# Ranking minibinder variants against NADH-quinone oxidoreductase subunit C

The target is NADH-quinone oxidoreductase subunit C from Actinomycetota, or a domain of it: MIAALEPVAERFPEVVWEDSHGQRVARVPNAQWYDFAAAVKEAGFELLSDITAVDWYRSRAERFEVVANLTSISIPARLRIITTAGGENPTVASLVPLWPGANFPEREVYDMFGISFDGHPDMTRILMPDDWEGHPLRKDFGVGSVPVQFKSSPKAV

The starting minibinder has 64 residues: MSFYEQYAYYVLKNRMKFYGLKYKELEKYDLTIEEGFIEGQSVYYVTLEDSYGNILIEKNLYYD

The predicted pose of the binder on its target:
Amino acid sequence: MIAALEPVAERFPEVVWEDSHGQRVARVPNAQWYDFAAAVKEAGFELLSDITAVDWYRSRAERFEVVANLTSISIPARLRIITTAGGENPTVASLVPLWPGANFPEREVYDMFGISFDGHPDMTRILMPDDWEGHPLRKDFGVGSVPVQFKSSPKAV
Amino acid sequence: MSFYEQYAYYVLKNRMKFYGLKYKELEKYDLTIEEGFIEGQSVYYVTLEDSYGNILIEKNLYYD
């Protein structure tokens, strides 16, 4: 355990810590996502470099994992935090209030997977055309469907 | 070029623009695009680094 994260781990006993491919990983209950992320930022993880998702369609009880890649320059260290989302309207709290750099990655995940980020300032499509139906990175997308078409010029926030 | 590769480049262009980096100057950075396989999932790893080794942009695209 990175010493700076020991107080965070004590505050969140339901979080499961592991190492995967040389990186520290924290698996966080959906309801604690924002508060845990805030505590990690306070512990010195000042950069968020990506938010992505994994679709475990029919392989797991919760369909999606949402992954945020975090970095501390000062420690130095990297941390990957992961939560789950499922149901008809999969939702995760937006991390934009903590790291403005979460803005575009969260819109990318919404556009491609249909995972909503609660509290995001502009939860609109950024990669697909505005009138596109469906979410192209879902595993049940594209069975007999039309080829995916990106916008010619993506919108910025 | 496959859909997933097109998506990776499209994300890269968007984030460079958002961060004030010029895509036309891409050769000034270290771009790595690698394919991998983790826990039964195909993945693209996209990383853009400056000359000091700082990660400016990264995207892990899990698919199929």

The binder meets the site with a helix and a sheet. Its first helix lies against target Phe104, Leu127, Leu137 and Phe150, while its third strand makes backbone hydrogen bonds to target Asp50 and Thr52. The target also presents an acidic pair, Asp50 and Glu108, and the basic Arg60, Arg78, Arg80 and Lys139.

However plausible they look, all structures and binding effects here are computed, not measured. Each round mutates the incumbent, the best binder so far, and is ranked against it.

## The binder's sheet

In round 1, the model estimates that Q41R leaves binding about the same. On the second strand, Gln41 rests against target Val54 and Trp56 and hydrogen-bonds to Lys139 and the Asp55 backbone. Arginine keeps all but the Lys139 bond, leaving two positive charges close together at little apparent cost. Glutamine stays.

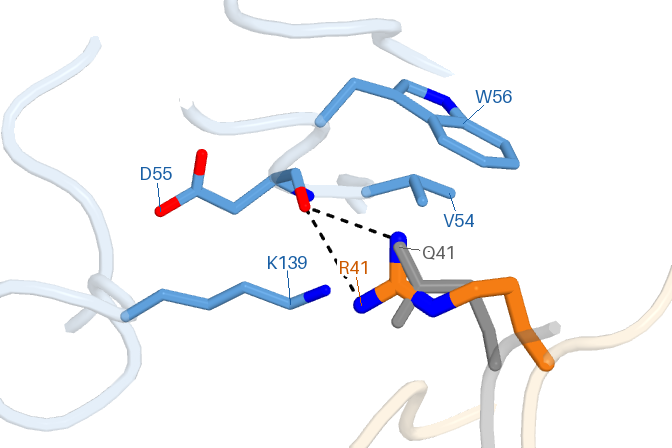
Q41R beside target Val54, Asp55, Trp56 and Lys139, with the old side chain gray, the new one orange and target residues blue. Throughout, dashed lines are the polar contacts of just the one model drawn; the discussion ignores those that don't recur across predictions.

Applied to the incumbent in round 2, K59F is predicted to be roughly neutral. Lys59, on the third strand, forms salt bridges with target Asp50 and Glu108 and bonds to the Ile51 backbone. Phenylalanine retains only packing against Asp50, and some helix contacts shift. Perhaps those bridges barely repay the cost of stripping water from lysine. The incumbent stands.

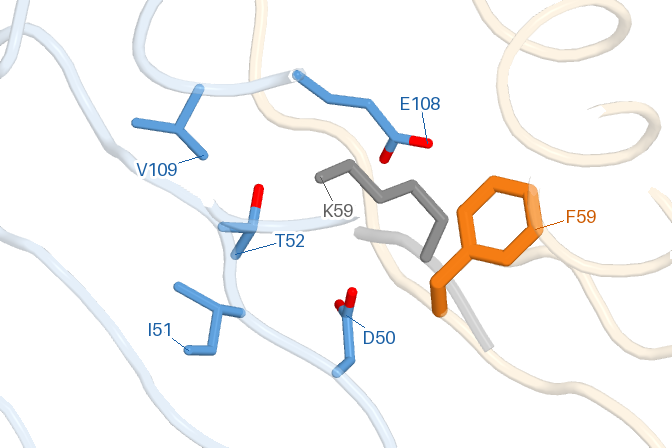
K59F with target Asp50, Ile51 and Glu108.

The predicted affinity for I38E, in round 3, is improved. Ile38, on the first strand, touches target His21; glutamate keeps that contact and adds a salt bridge to target Arg80. The new charge pair probably explains the gain, although binder Val11 loses contact with target Glu108. I38E is carried forward.

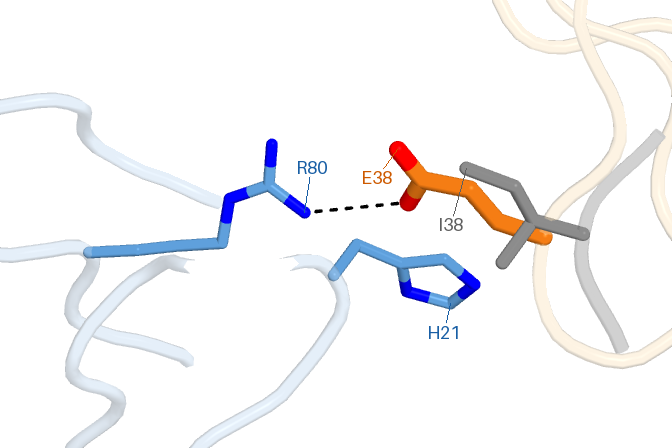
I38E with target His21 and Arg80.

Round 4 tries Y62F, and modelled binding holds about steady. Either ring on the third strand covers target Thr52 and Val54. The hydroxyl's bond to target Arg80 goes, but binder Asn60 picks up bonds to target Asn69 and Arg80, which may compensate. Tyrosine stays.

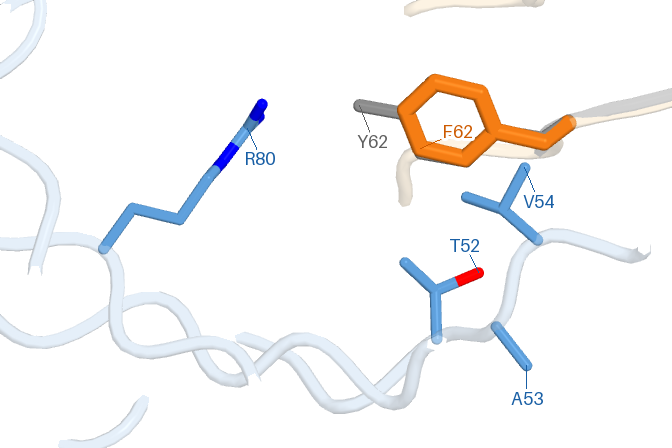
Y62F with target Thr52, Val54 and Arg80.

Introduced in round 5, E58W severely impairs predicted binding. Glu58, on the third strand, hydrogen-bonds to target Ser49 and pairs with Arg78. Tryptophan is bulky and cannot form that salt bridge. The variant cannot be placed reliably on the target, so its contacts are unknown.

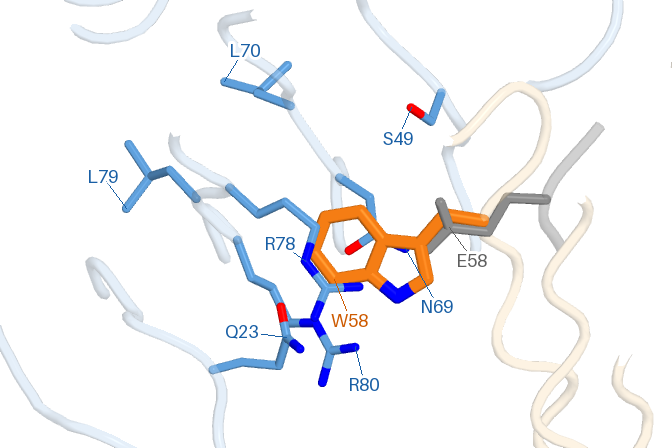
E58W with target Ser49, Asn69 and Arg78.

## The helix and the strands together

In round 6, the model estimates that N14M+E58Q diminishes binding. Asn14, on the binder's helix, only grazes target Phe104, Ile126 and Leu127, while glutamine at 58 keeps glutamate's shape without its charge. No dependable complex emerges. Losing the bridge to target Arg78 is a likely cause, but the two mutations cannot be separated.

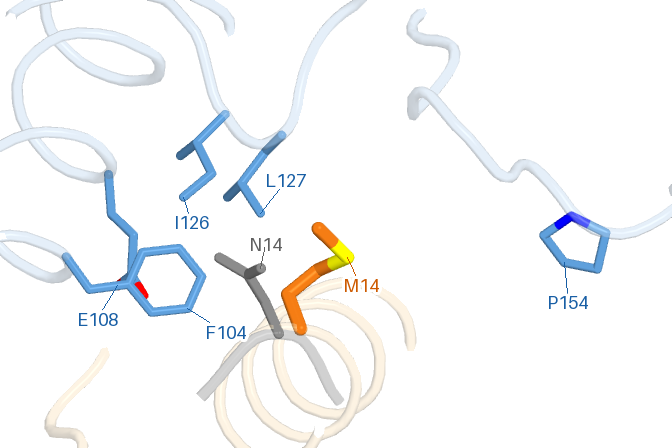
N14M with target Phe104, Ile126 and Leu127.

Applied in round 7, Y10F+E58N strongly disfavors binding in the model. Binder Tyr10 lies against target Leu127 and Phe150 and bonds to the Lys151 backbone. The pair removes its hydroxyl and leaves position 58 shorter and neutral. With no trustworthy structure and neither mutation tested alone, the blame cannot be divided.

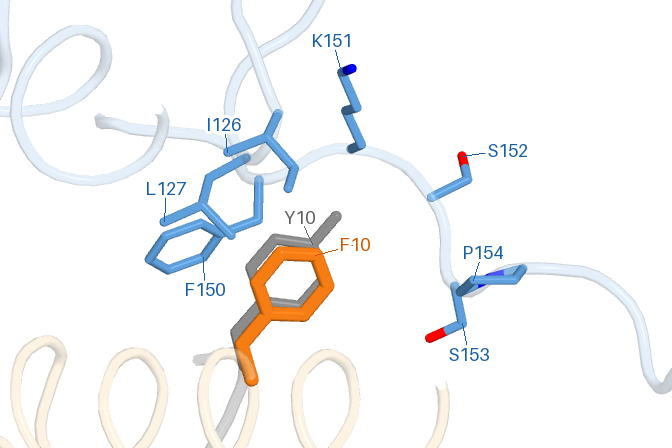
Y10F with target Leu127, Phe150 and Lys151.

Predicted affinity for E58R, in round 8, is badly compromised. The binding mode is again uncertain, but a positive side chain beside target Arg78 would plausibly turn attraction into repulsion.

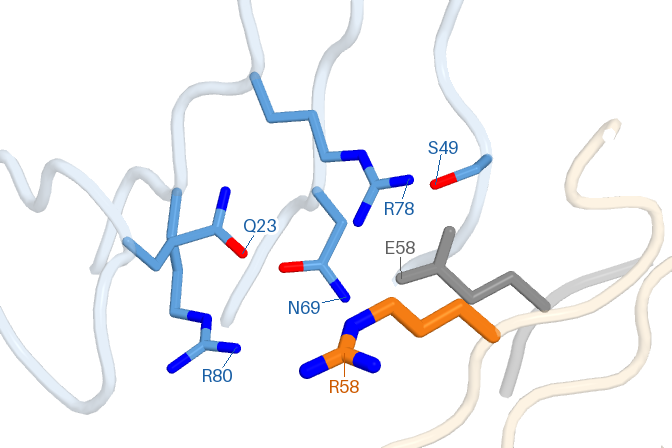
E58R with target Ser49, Arg78 and Arg80.

Round 9 tries Q41R again, now alongside Glu38, and computed binding hardly moves. Arginine preserves the packing against target Val54 and Trp56 and gains a bond to the Asp55 backbone. That may offset trading the hydrogen bond to target Lys139 for a like-charge contact. Glutamine again stays.

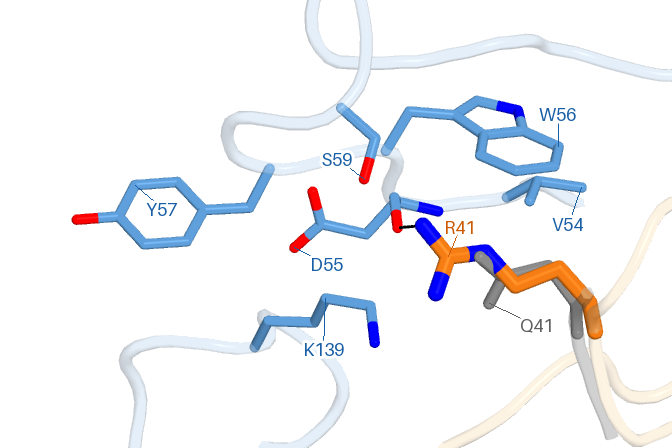
Q41R with target Val54, Asp55, Trp56 and Lys139.

Introduced in round 10, F18A+N60S has little predicted effect. On the helix, alanine still touches target Phe104, as Phe18 does. On the third strand, Ser60 keeps Asn60's bonds to target Asp50 and Thr52, presumably because they run through the backbone. Neither mutation is kept.

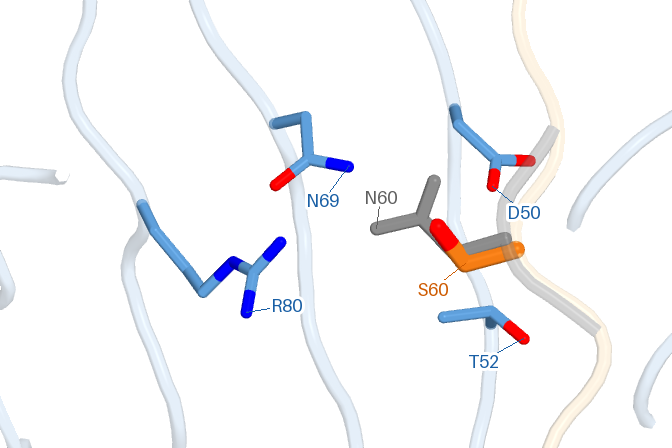
N60S with target Asp50 and Thr52.

In round 11, the model estimates that E58A greatly diminishes binding, and it finds no convincing placement. Alanine should neither crowd nor repel anything, so the loss suggests that glutamate's own contacts with target Ser49 and Arg78 are what matter.

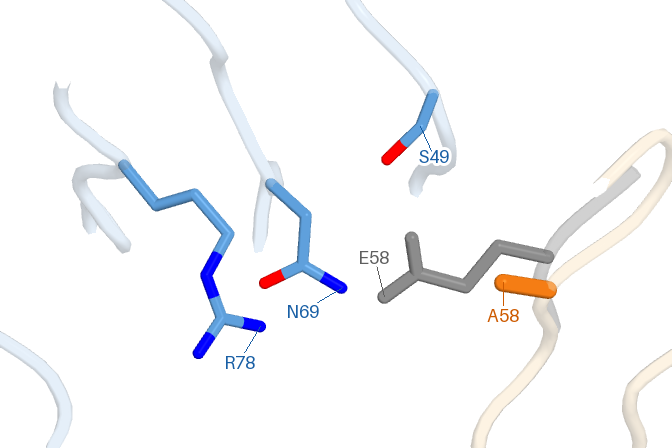
E58A with target Ser49, Asn69 and Arg78.

Applied to the incumbent in round 12, Y10L strongly favors predicted binding. Leucine gives up tyrosine's contact with target Leu127 and its bond to the Lys151 backbone, settling against Phe150, Ser152 and Pro154. Binder Tyr9, Val11 and Asn14 also gain contacts with target Pro154, Glu108 and Phe104, respectively. The smaller, helix-friendly side chain may let the whole helix seat better. Y10L joins I38E in the incumbent.

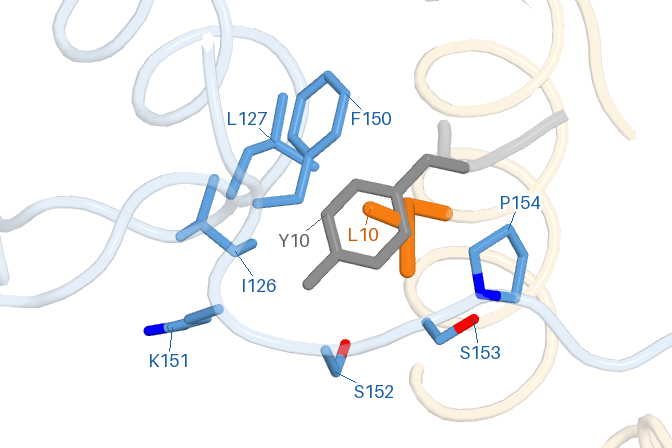
Y10L with target Leu127, Phe150, Ser152 and Pro154.

## The target's acidic pair and the Phe104 patch

Predicted affinity for R15Y, in round 13, is much lower. From the helix, Arg15 bridges target Asp50 and Glu108, bonds to the Ser49 backbone and leans on Pro105. Tyrosine instead touches target Val54, with the binder docked differently, which suggests that arginine helps set the orientation.

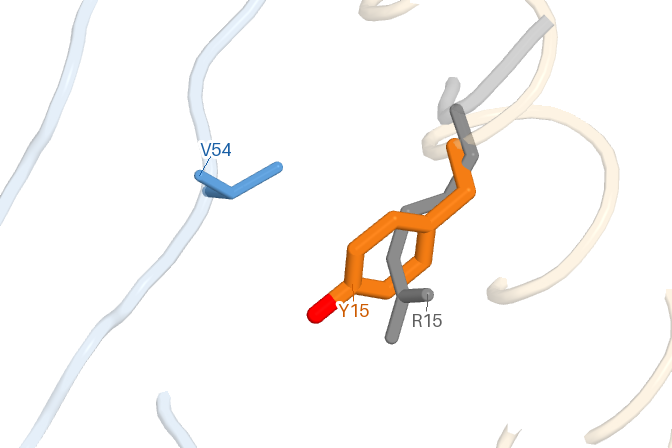
R15Y with target Val54, the old binder laid onto the new pose.

Round 14 tries K59R, and modelled binding drops sharply, leaving no reliable complex. Arginine keeps the charge that Lys59 offers target Asp50 and Glu108, and bulk alone is a poor explanation because phenylalanine is tolerated in round 2. Its broad charged group might fit badly beside binder Arg15, but the contacts do not settle this.

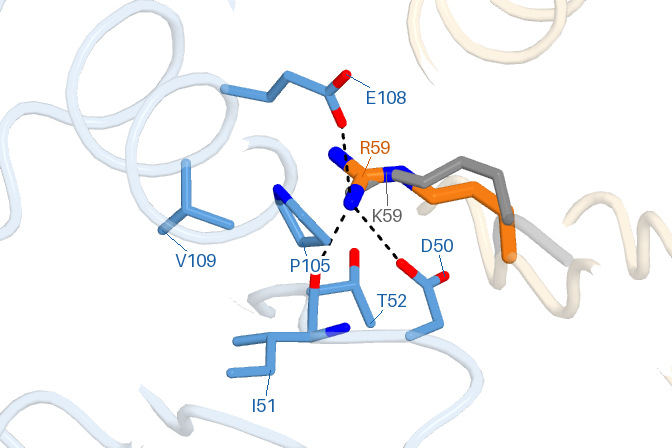
K59R with target Asp50, Ile51 and Glu108.

Introduced in round 15, F18Y greatly impairs predicted binding. Phe18 now nestles against target Pro100, Gly101, Asn103 and Phe104. Tyrosine bonds to the Pro100 backbone but packs only against Phe104, and binder Tyr9, Leu10 and Leu61 lose contacts elsewhere. Accommodating the hydroxyl may shift the binder at a cost the bond cannot repay.

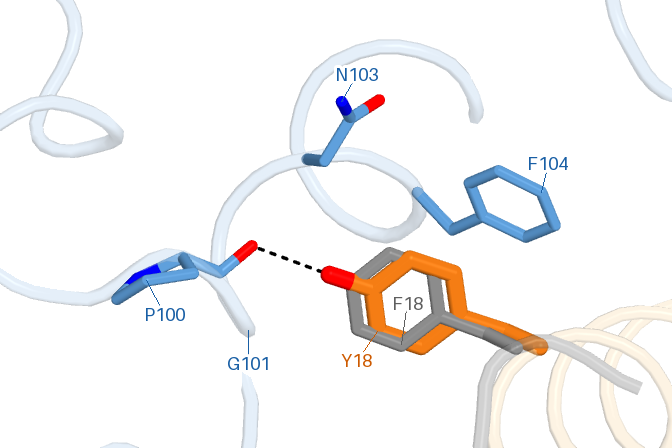
F18Y with target Pro100, Gly101, Asn103 and Phe104.

In round 16, the model estimates that F37K+K59Y boosts binding. On the first strand, Phe37 only brushes target His21, and lysine there finds no lasting partner. Tyr59 stays against target Asp50 but gives up Lys59's salt bridges and its bond to target Ile51. Binder Asn14 gains a hydrogen bond to target Glu108, while a few other helix contacts lapse. These changes do not clearly explain the gain, and either mutation could be responsible. Both are carried forward.

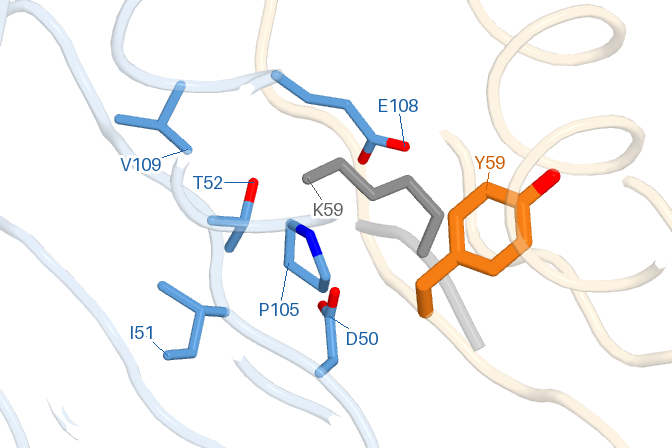
K59Y with target Asp50, Ile51 and Glu108.

Applied in round 17, F18Q+E25D is predicted to disfavor binding. Gln18 bonds to the backbone of target Gly101 and Phe104 but loses Pro100, and binder Phe3 slips off target Pro136 and Val148. Binder position 25, in a loop, makes no persistent target contact either way. That points toward position 18 without proving it.

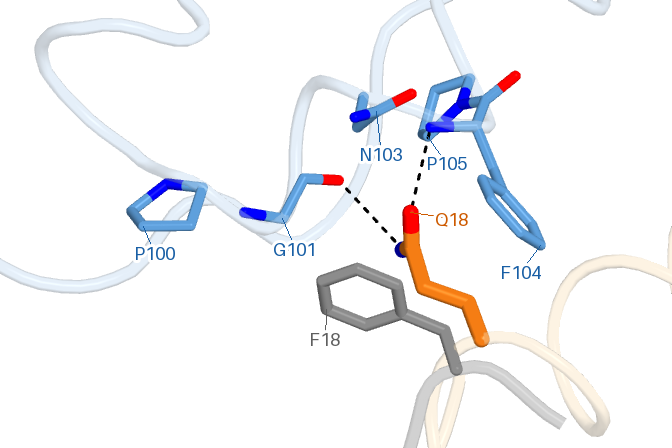
F18Q with target Pro100, Gly101 and Phe104.

Predicted affinity for R15Y, repeated on this incumbent in round 18, is again severely compromised. The bridges to target Asp50 and Glu108 vanish, and the binder repositions with Tyr15 against target Val54. Arginine appears necessary with either lysine or tyrosine at 59, and it stays.

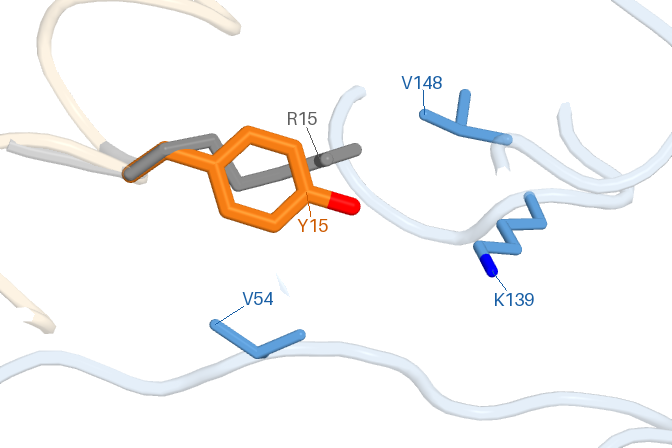
R15Y with target Val54, Lys139 and Val148, the old binder laid onto the new pose.

## The whole interface

The top-ranked variant carries Y10L+F37K+I38E+K59Y. Its interface is modelled with confidence, and its predicted binding is far better than that of the start.

Its sequence is: MSFYEQYAYLVLKNRMKFYGLKYKELEKYDLTIEEGKEEGQSVYYVTLEDSYGNILIEYNLYYD

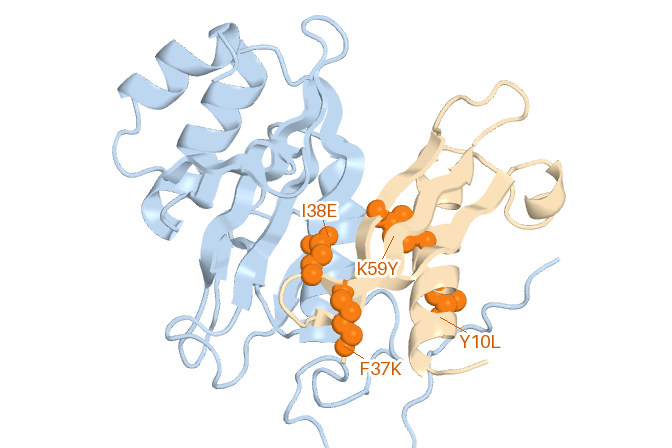
The final complex, with the target pale blue, the binder pale orange and side chains that differ from the start as orange spheres.

The predictions favor two charged anchors on the binder: Arg15 against target Asp50 and Glu108, and Glu58 against target Arg78. Every variant replacing either ranks lower. They also favor glutamate at 38, facing target Arg80.

Along the helix they favor nonpolar packing, with leucine at 10 against target Phe150 and Pro154, and phenylalanine at 18 against target Phe104. Alanine at 18 is tolerated in one earlier pair, whereas variants with polar groups there fare worse despite new hydrogen bonds. Binder Phe3, Tyr4 and Tyr7 cover more hydrophobic surface, though no round tests them.

The sheet is more forgiving at binder positions 41, 60 and 62, where the tested replacements preserve packing or backbone bonds. Position 59 accepts lysine or an aromatic ring, with tyrosine accompanying Lys37 in the best variant, but the predictions argue against arginine there.